# Fitting a minibinder to a phage MuF domain

A methionine lies on one of the helices of our target, a phage MuF C-terminal domain-containing protein from Pseudomonadota. An arginine and an aspartate sit about a turn away, and other helices and loops complete the site.

The target sequence: MRAEELTLELVEWVRDAGMAGEIPKERLRGYVSIGRFSPEMLAILQCNDLELRTTIAVLEKMLFDHAISPKHLYGLNGLICQPEKVFKSKTRPETSVVVMTIETLRELPIVVPIELNKTMAVGKAPVHWVSSAYAKDEPEALIRWEKEGLLLWKHR

The starting design, a helical minibinder of 63 residues: SKERERIEKKASDLLEKFARGGGSREEVEEIQRELYKLQKETDDPDADSHIMLLYRALTRALQ

Computed backbone of the complex, before any changes:
């Protein structure tokens, strides 16, 4: 299944169709290519240079469930590649990270969970899977993650 | 802005009406259209996000 590119036009369509309740269920499974990590982010993560991928359903969730701005959403690769901190995922520490971006939304840190090197199907190239993006409404949880030893990298 | 304040007030009043057992789908849809139009005119990500939070609250009131 081919991924369509994450563009302003796509984000606006997801918002418009989502507000109208008109996104077909099969369209929600469609893949979206966010971009690729910058060289700096590859060095931070020590990971393969692979496509960052998500779905239309995740875009809808980010817009409607998490109230991420359309502007931040279509610029999502840029946000991911400007981290303030990077954490190992608490629930999937072997394969996943949480990127805390330098940008905030409503004075809250924006966080992006990513499953690295995810195999989508047998015989297909792996991707870096973006499962969500949201403004973290309990920023004290980030402090707890540091105390639990999950902090992998911090902007100096 | 005065227009955003006006629409936010209408949304808050409707949410209170739902809390008292009132409100209708038609009222929600009208205010959601106003919120949608306001969001398309706004450049500020924080305002965009706040508008979407109100939109979400109105959707939840119908459930």
């Amino acid at each position: 299944m081919r991924a369509e590119e994450l563009t302003l036009e796509l984000v606006e369509w997801v918002r418009d169709a989502g507000m109208a309740g008109e996104i077909p269920k099969e369209r929600l499974r469609g893949y979206v290519s966010i971009g690729r990590f910058s060289p700096e982010m590859l060095a931070i993560l020590q990971c393969n240079d692979l496509e960052l991928r998500t779905t239309i359903a995740v875009l809808e969730k980010m817009l409607f469930d998490h109230a991420i701005s359309p502007k931040h959403l279509y610029g999502l690769n840029g946000l991911i590649c400007q981290p303030e901190k990077v954490f190992k995922s608490k629930t999937r520490p072997e394969t996943s990270v949480v990127v805390m971006t330098i940008e905030t939304l409503r004075e809250l840190p924006i966080v992006v969970p990513i499953e690295l090197n995810k195999t989508m199907a047998v015989g297909k190239a792996p991707v870096h899977w973006v499962s969500s993006a949201y403004a973290k409404d309990e920023p004290e949880a980030l402090i707890r993650w540091e105390k639990e030893g999950l902090l992998l990298w911090k902007h100096r | 802005s005065k227009e955003r304040e006006r629409i936010e007030k209408k949304a808050s009043d409707l949410l209170e009406k739902f809390a008292r057992g009132g409100g209708s789908r038609e009222e929600v849809e009208e205010i959601q259209r106003e919120l949608y139009k306001l969001q398309k005119e706004t450049d500020d990500p924080d305002a965009d996000s706040h508008i979407m939070l109100l939109y979400r609250a109105l959707t939840r009131a119908l459930q």

Each variant makes one swap in the binder and is compared with the working design, the best so far. All structures and changes in binding come from a prediction model, not from measurement.

1. What happens with proline in place of Asp48? The swap is predicted to be severely damaging. Asp48, early in the binder's third helix, hydrogen-bonds to the target's Ser69 and rests against Ser69 and Pro70. With proline, the model cannot place the binder reliably. Proline has no backbone NH and may distort the helix, though there is no trustworthy complex in which to check.

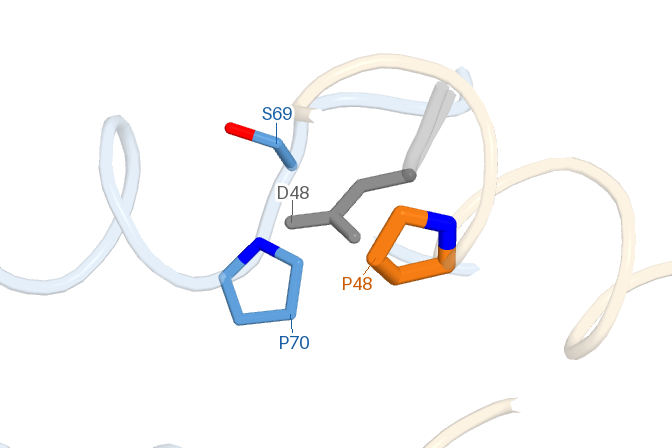
Proline in place of Asp48 near target Ser69 and Pro70, with the old side chain gray, the new one orange and target residues blue. Here and below, any dashes link polar atoms that lie close in one sampled model; the text follows the consensus of the predictions, so the two can differ.

2. How does leucine in place of Gln39 fare? Predicted affinity is higher. Glutamine, on the second helix, only grazes the target's Arg15, Met19 and Pro70, whereas leucine settles against Met19. A nonpolar side chain is probably the better partner for that greasy methionine. This variant becomes the working design.

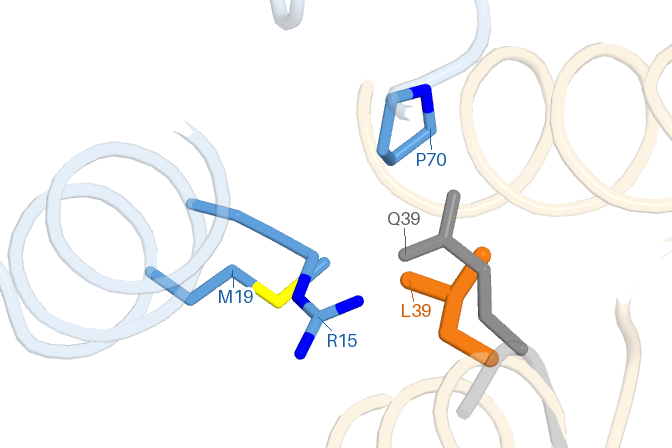
Leucine in place of Gln39, with target Arg15, Met19 and Pro70.

3. What about serine in place of Asp46? It is predicted to be advantageous. The aspartate hydrogen-bonds to the backbone of target Arg106, while serine hardly reaches that loop. The binder's Leu39 and Met52 gain contact with target Arg15, and its Ser49 with Ala67. Meanwhile, binder Asp48 eases away from Ser69 and Pro70, and Ser49 from Leu105. Giving up the loop may let the binder sit better against the Arg15 helix. Ser46 joins Leu39 in the working design.

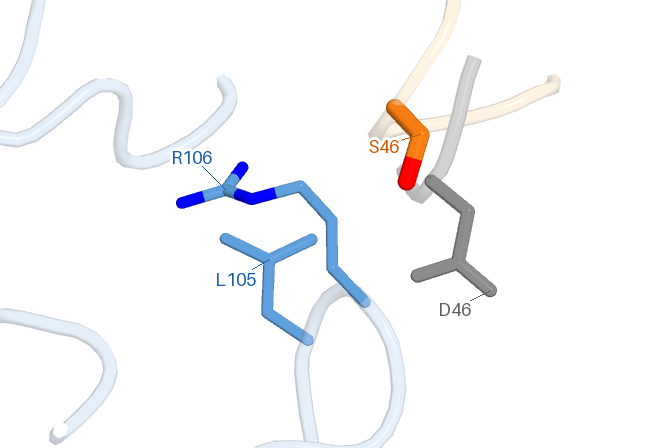
Serine in place of Asp46, with target Leu105 and Arg106.

4. What does phenylalanine in place of Arg56 do? The variant scores below the working design. Arginine, on the third helix, lies across the target's Met19 and Phe64, hydrogen-bonds to the Gly18 backbone and forms a salt bridge with Glu60. Phenylalanine keeps only the packing. Binder Met52 also loses target Arg15, Met19 and Phe64, although hydrogen bonds to Arg106 and Ser69 return elsewhere. The rigid ring may disturb how its neighbor fits.

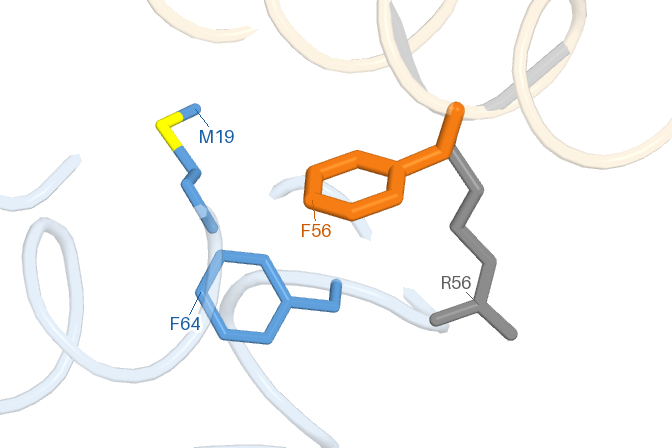
Phenylalanine in place of Arg56, with target Met19 and Phe64 and the old binder overlaid on the new pose.

5. How about phenylalanine in place of Lys40? Predicted affinity is lower. This second-helix lysine just brushes the target's Arg15, so removing its positive charge might seem useful. But the ring finds no lasting partner, and probably leaves a hydrophobic group exposed for nothing.

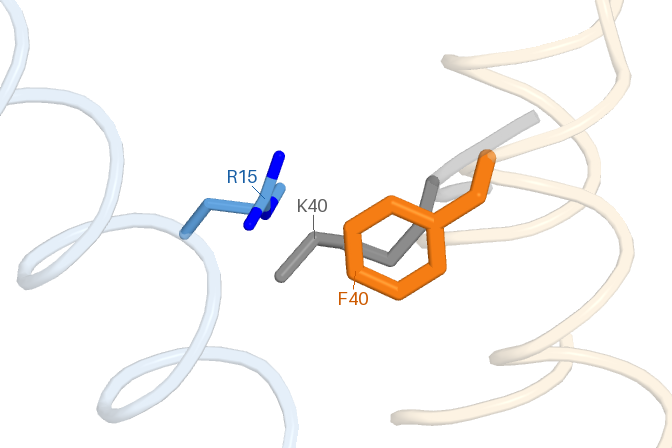
Phenylalanine in place of Lys40, with target Arg15.

6. What comes of proline in place of Ser49? It is predicted to destabilize the complex. Serine touches the target's Ala67 and hydrogen-bonds to its backbone, while proline keeps the touch without the bond. Binder Pro45 also slips off target His72, though Asp48 regains Pro70. Either the missing bond or strain in the third helix could be responsible.

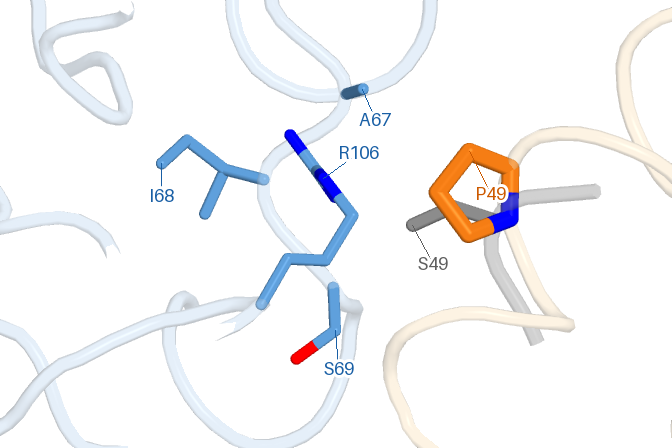
Proline in place of Ser49, with target Ala67, Ile68, Ser69 and Arg106.

7. How does methionine in place of Arg56 compare? The swap is predicted to be neutral, so arginine stays. Methionine keeps only the contact with target Phe64. Binder Leu39 loses Arg15 and Met19, and Met52 loses Arg15, while the hydrogen bonds to target Arg106 and Ser69 reappear. The Glu60 salt bridge thus seems dispensable, and a long, flexible side chain may suit this position better than a ring.

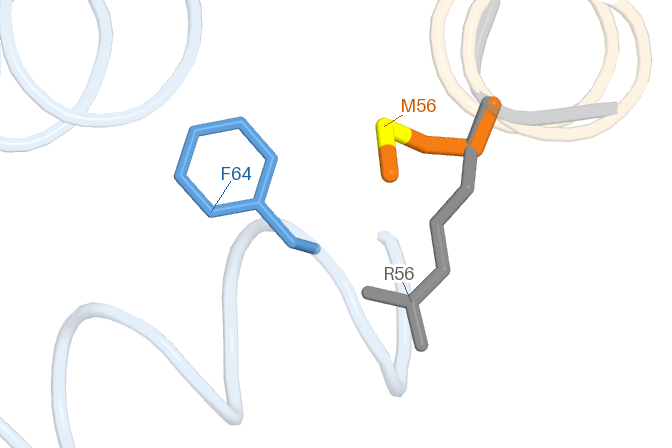
Methionine in place of Arg56, with target Phe64 and the old binder overlaid on the new pose.

8. What is the effect of serine in place of Thr59? Predicted affinity is far lower. Threonine, late in the third helix, hydrogen-bonds to the backbone of target Met19 and packs against Ala20. Serine does both too, but binder Arg56 loses its bond to the Gly18 backbone. Threonine's extra methyl group may steady this end of the interface, though the contacts hardly account for so large a drop.

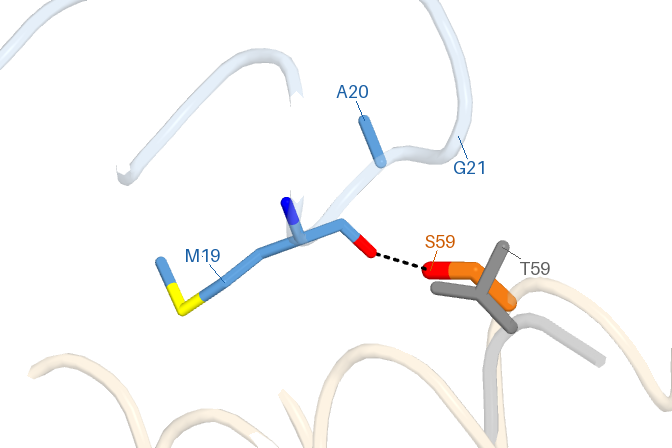
Serine in place of Thr59, with target Met19, Ala20 and Gly21.

9. What follows from phenylalanine in place of Tyr36? The swap is predicted to be strongly deleterious. Either ring packs from the second helix against the target's Asp16 and Met19, but only tyrosine can hydrogen-bond to Asp16. The link from binder Arg56 to target Gly18 disappears as well. A carboxylate beside a ring probably needs that hydroxyl as a partner.

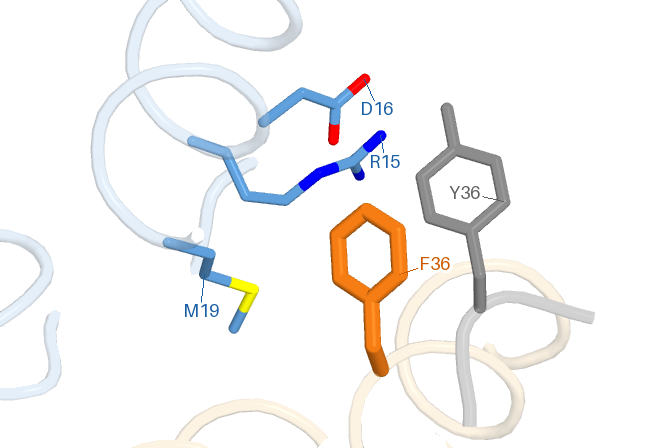
Phenylalanine in place of Tyr36, with target Arg15, Asp16 and Met19.

10. And histidine in place of Tyr55? This variant scores below the working design. Both side chains lean from the third helix onto target Met19, and no changed contact explains the result. The smaller, more polar ring may cover the methionine less well.

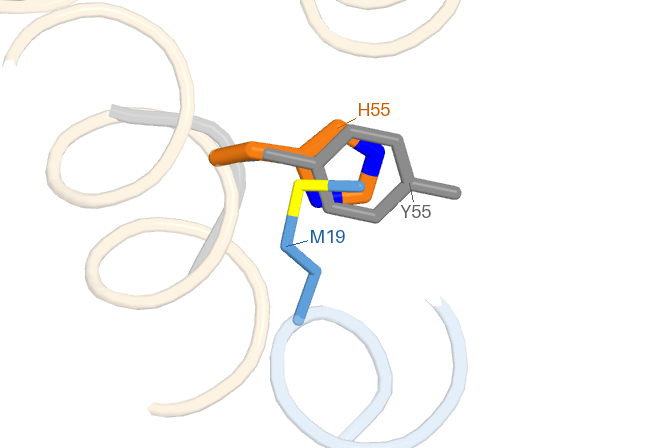
Histidine in place of Tyr55, with target Met19.

11. What happens with alanine in place of Thr59? It is predicted to destabilize the complex greatly. Alanine holds neither threonine's hydrogen bond to the target's Met19 backbone nor its packing against Ala20, and binder Arg56 again lets go of Gly18. Taken with the serine variant, this suggests that a small side chain is not enough and that threonine's branched shape matters.

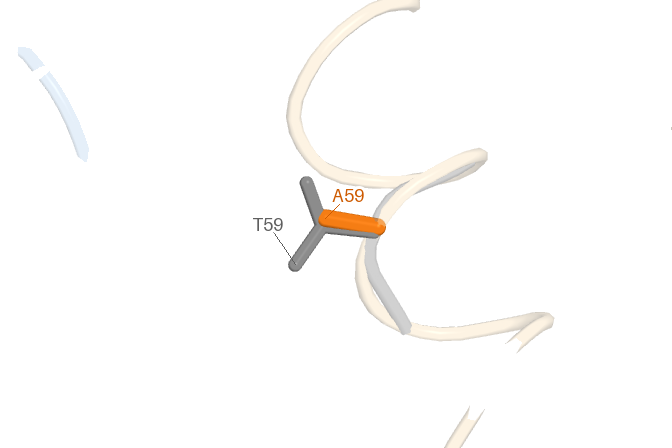
Alanine in place of Thr59, with the old binder overlaid on the new pose and no target residue in drawing range.

12. How does phenylalanine in place of Tyr55 fare? Predicted affinity falls sharply. The ring still meets target Met19, and binder Asp48 picks up Pro70, but Arg56 loses its bond to the Gly18 backbone. Since histidine also scores lower, tyrosine's full length and hydroxyl both seem useful. That hydroxyl bonds to the Met19 backbone in the starting design but has no such bond in the working design, so the reason remains uncertain.

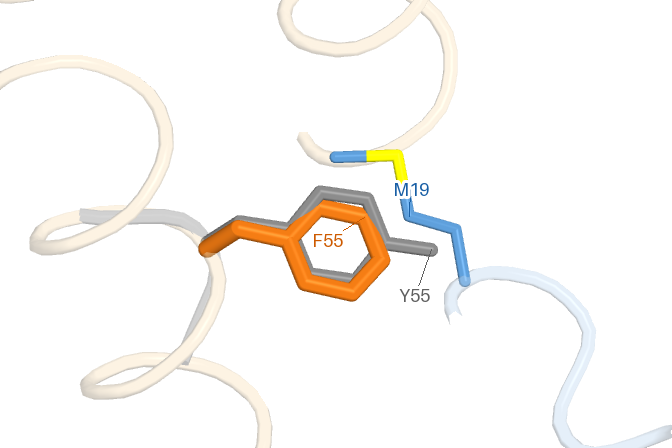
Phenylalanine in place of Tyr55, with target Met19 and the old binder overlaid on the new pose.

13. What about asparagine in place of Asp48? The swap is predicted to be beneficial. Both residues only skim the target's Pro70, so the contacts offer no explanation. Asparagine sheds a negative charge while keeping nearly the same shape, which may help at the rim of the interface, and it spares the helix the constraints of proline. Asn48 enters the working design alongside Leu39 and Ser46.

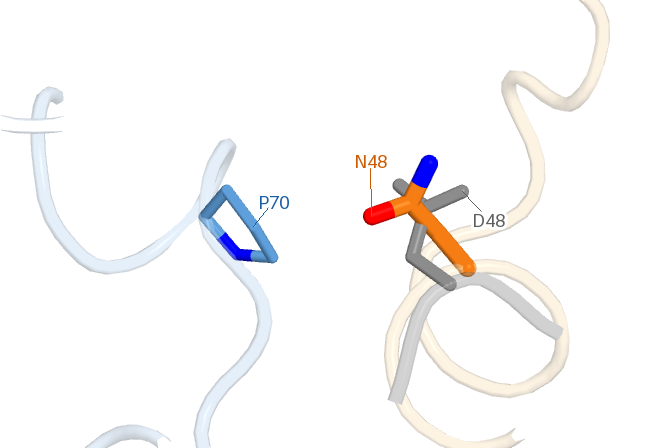
Asparagine in place of Asp48, with target Pro70.

14. With Asn48 present, what does serine in place of Thr59 do? The variant scores far below the working design. This time serine keeps no stable hold on target Met19 or Ala20, and the bond from binder Arg56 to Gly18 is again missing. The repeated result supports the idea that threonine's methyl group helps position its hydroxyl.

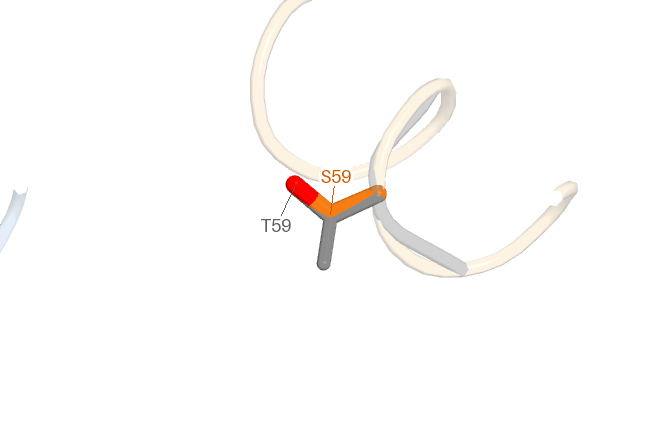
Serine in place of Thr59, with the old binder overlaid on the new pose and no target residue in drawing range.

15. What comes of lysine in place of Leu39? It is predicted to be highly damaging. Leucine nestles against the target's Arg15 and Met19, whereas lysine yields no dependable binding pose. A positive charge beside an arginine, in a spot where leucine already beats polar glutamine, is the likely trouble.

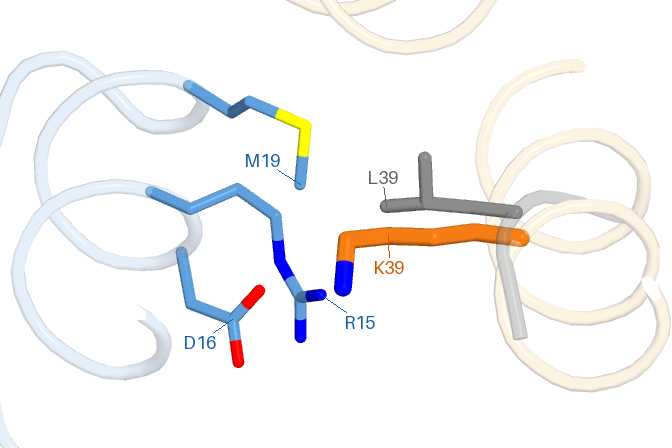
Lysine in place of Leu39, with target Arg15, Asp16 and Met19 and the variant overlaid on the earlier design's pose.

16. How does methionine in place of Pro45 compare? Predicted affinity is lower. Proline, at the start of the third helix, rests on target His72. Methionine reaches Ser69 and Lys71 as well, but binder Lys40 now sits close to the similarly charged target Arg15. That repulsion, or the loss of a rigid helix start, may outweigh the added packing.

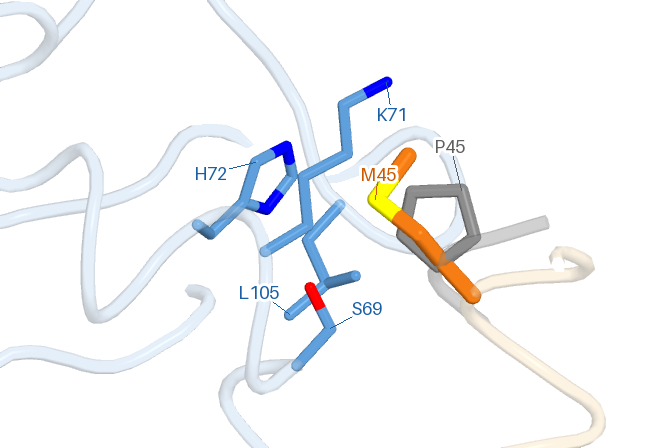
Methionine in place of Pro45, with target Ser69, Lys71, His72 and Leu105.

The best design overall is variant 13, which carries Leu39, Ser46 and Asn48. It scores far above the starting design, and its interface is predicted with confidence.

Its sequence: SKERERIEKKASDLLEKFARGGGSREEVEEIQRELYKLLKETDDPSANSHIMLLYRALTRALQ

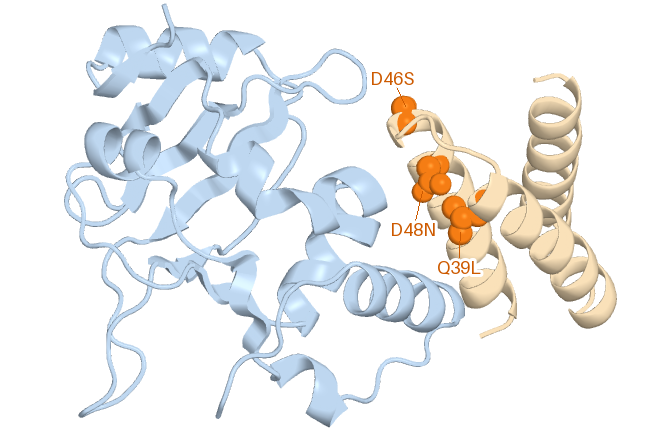
The final complex, with the target pale blue, the binder pale orange and side chains that differ from the start as orange spheres.

So what does this target want? The predictions favor surrounding its Met19 with the binder's Tyr36, Leu39, Met52, Tyr55 and Arg56. Position 39 does best with nonpolar leucine, and positions 36 and 55 with tyrosine, hydroxyl included. Position 56 accepts long, flexible arginine or methionine. Met52 and Leu53 both meet target Phe64, though neither is tested by a swap.

Around that core, the predictions favor Thr59 and Ser49, which bond to the target's backbone at Met19 and Ala67, and Pro45 against target His72. At binder positions 46 and 48, they prefer uncharged serine and asparagine to aspartate. They disfavor proline at 48 or 49, lysine at 39, phenylalanine at 40 or 56, and trimming Tyr36, Tyr55 or Thr59 by even a hydroxyl or methyl group.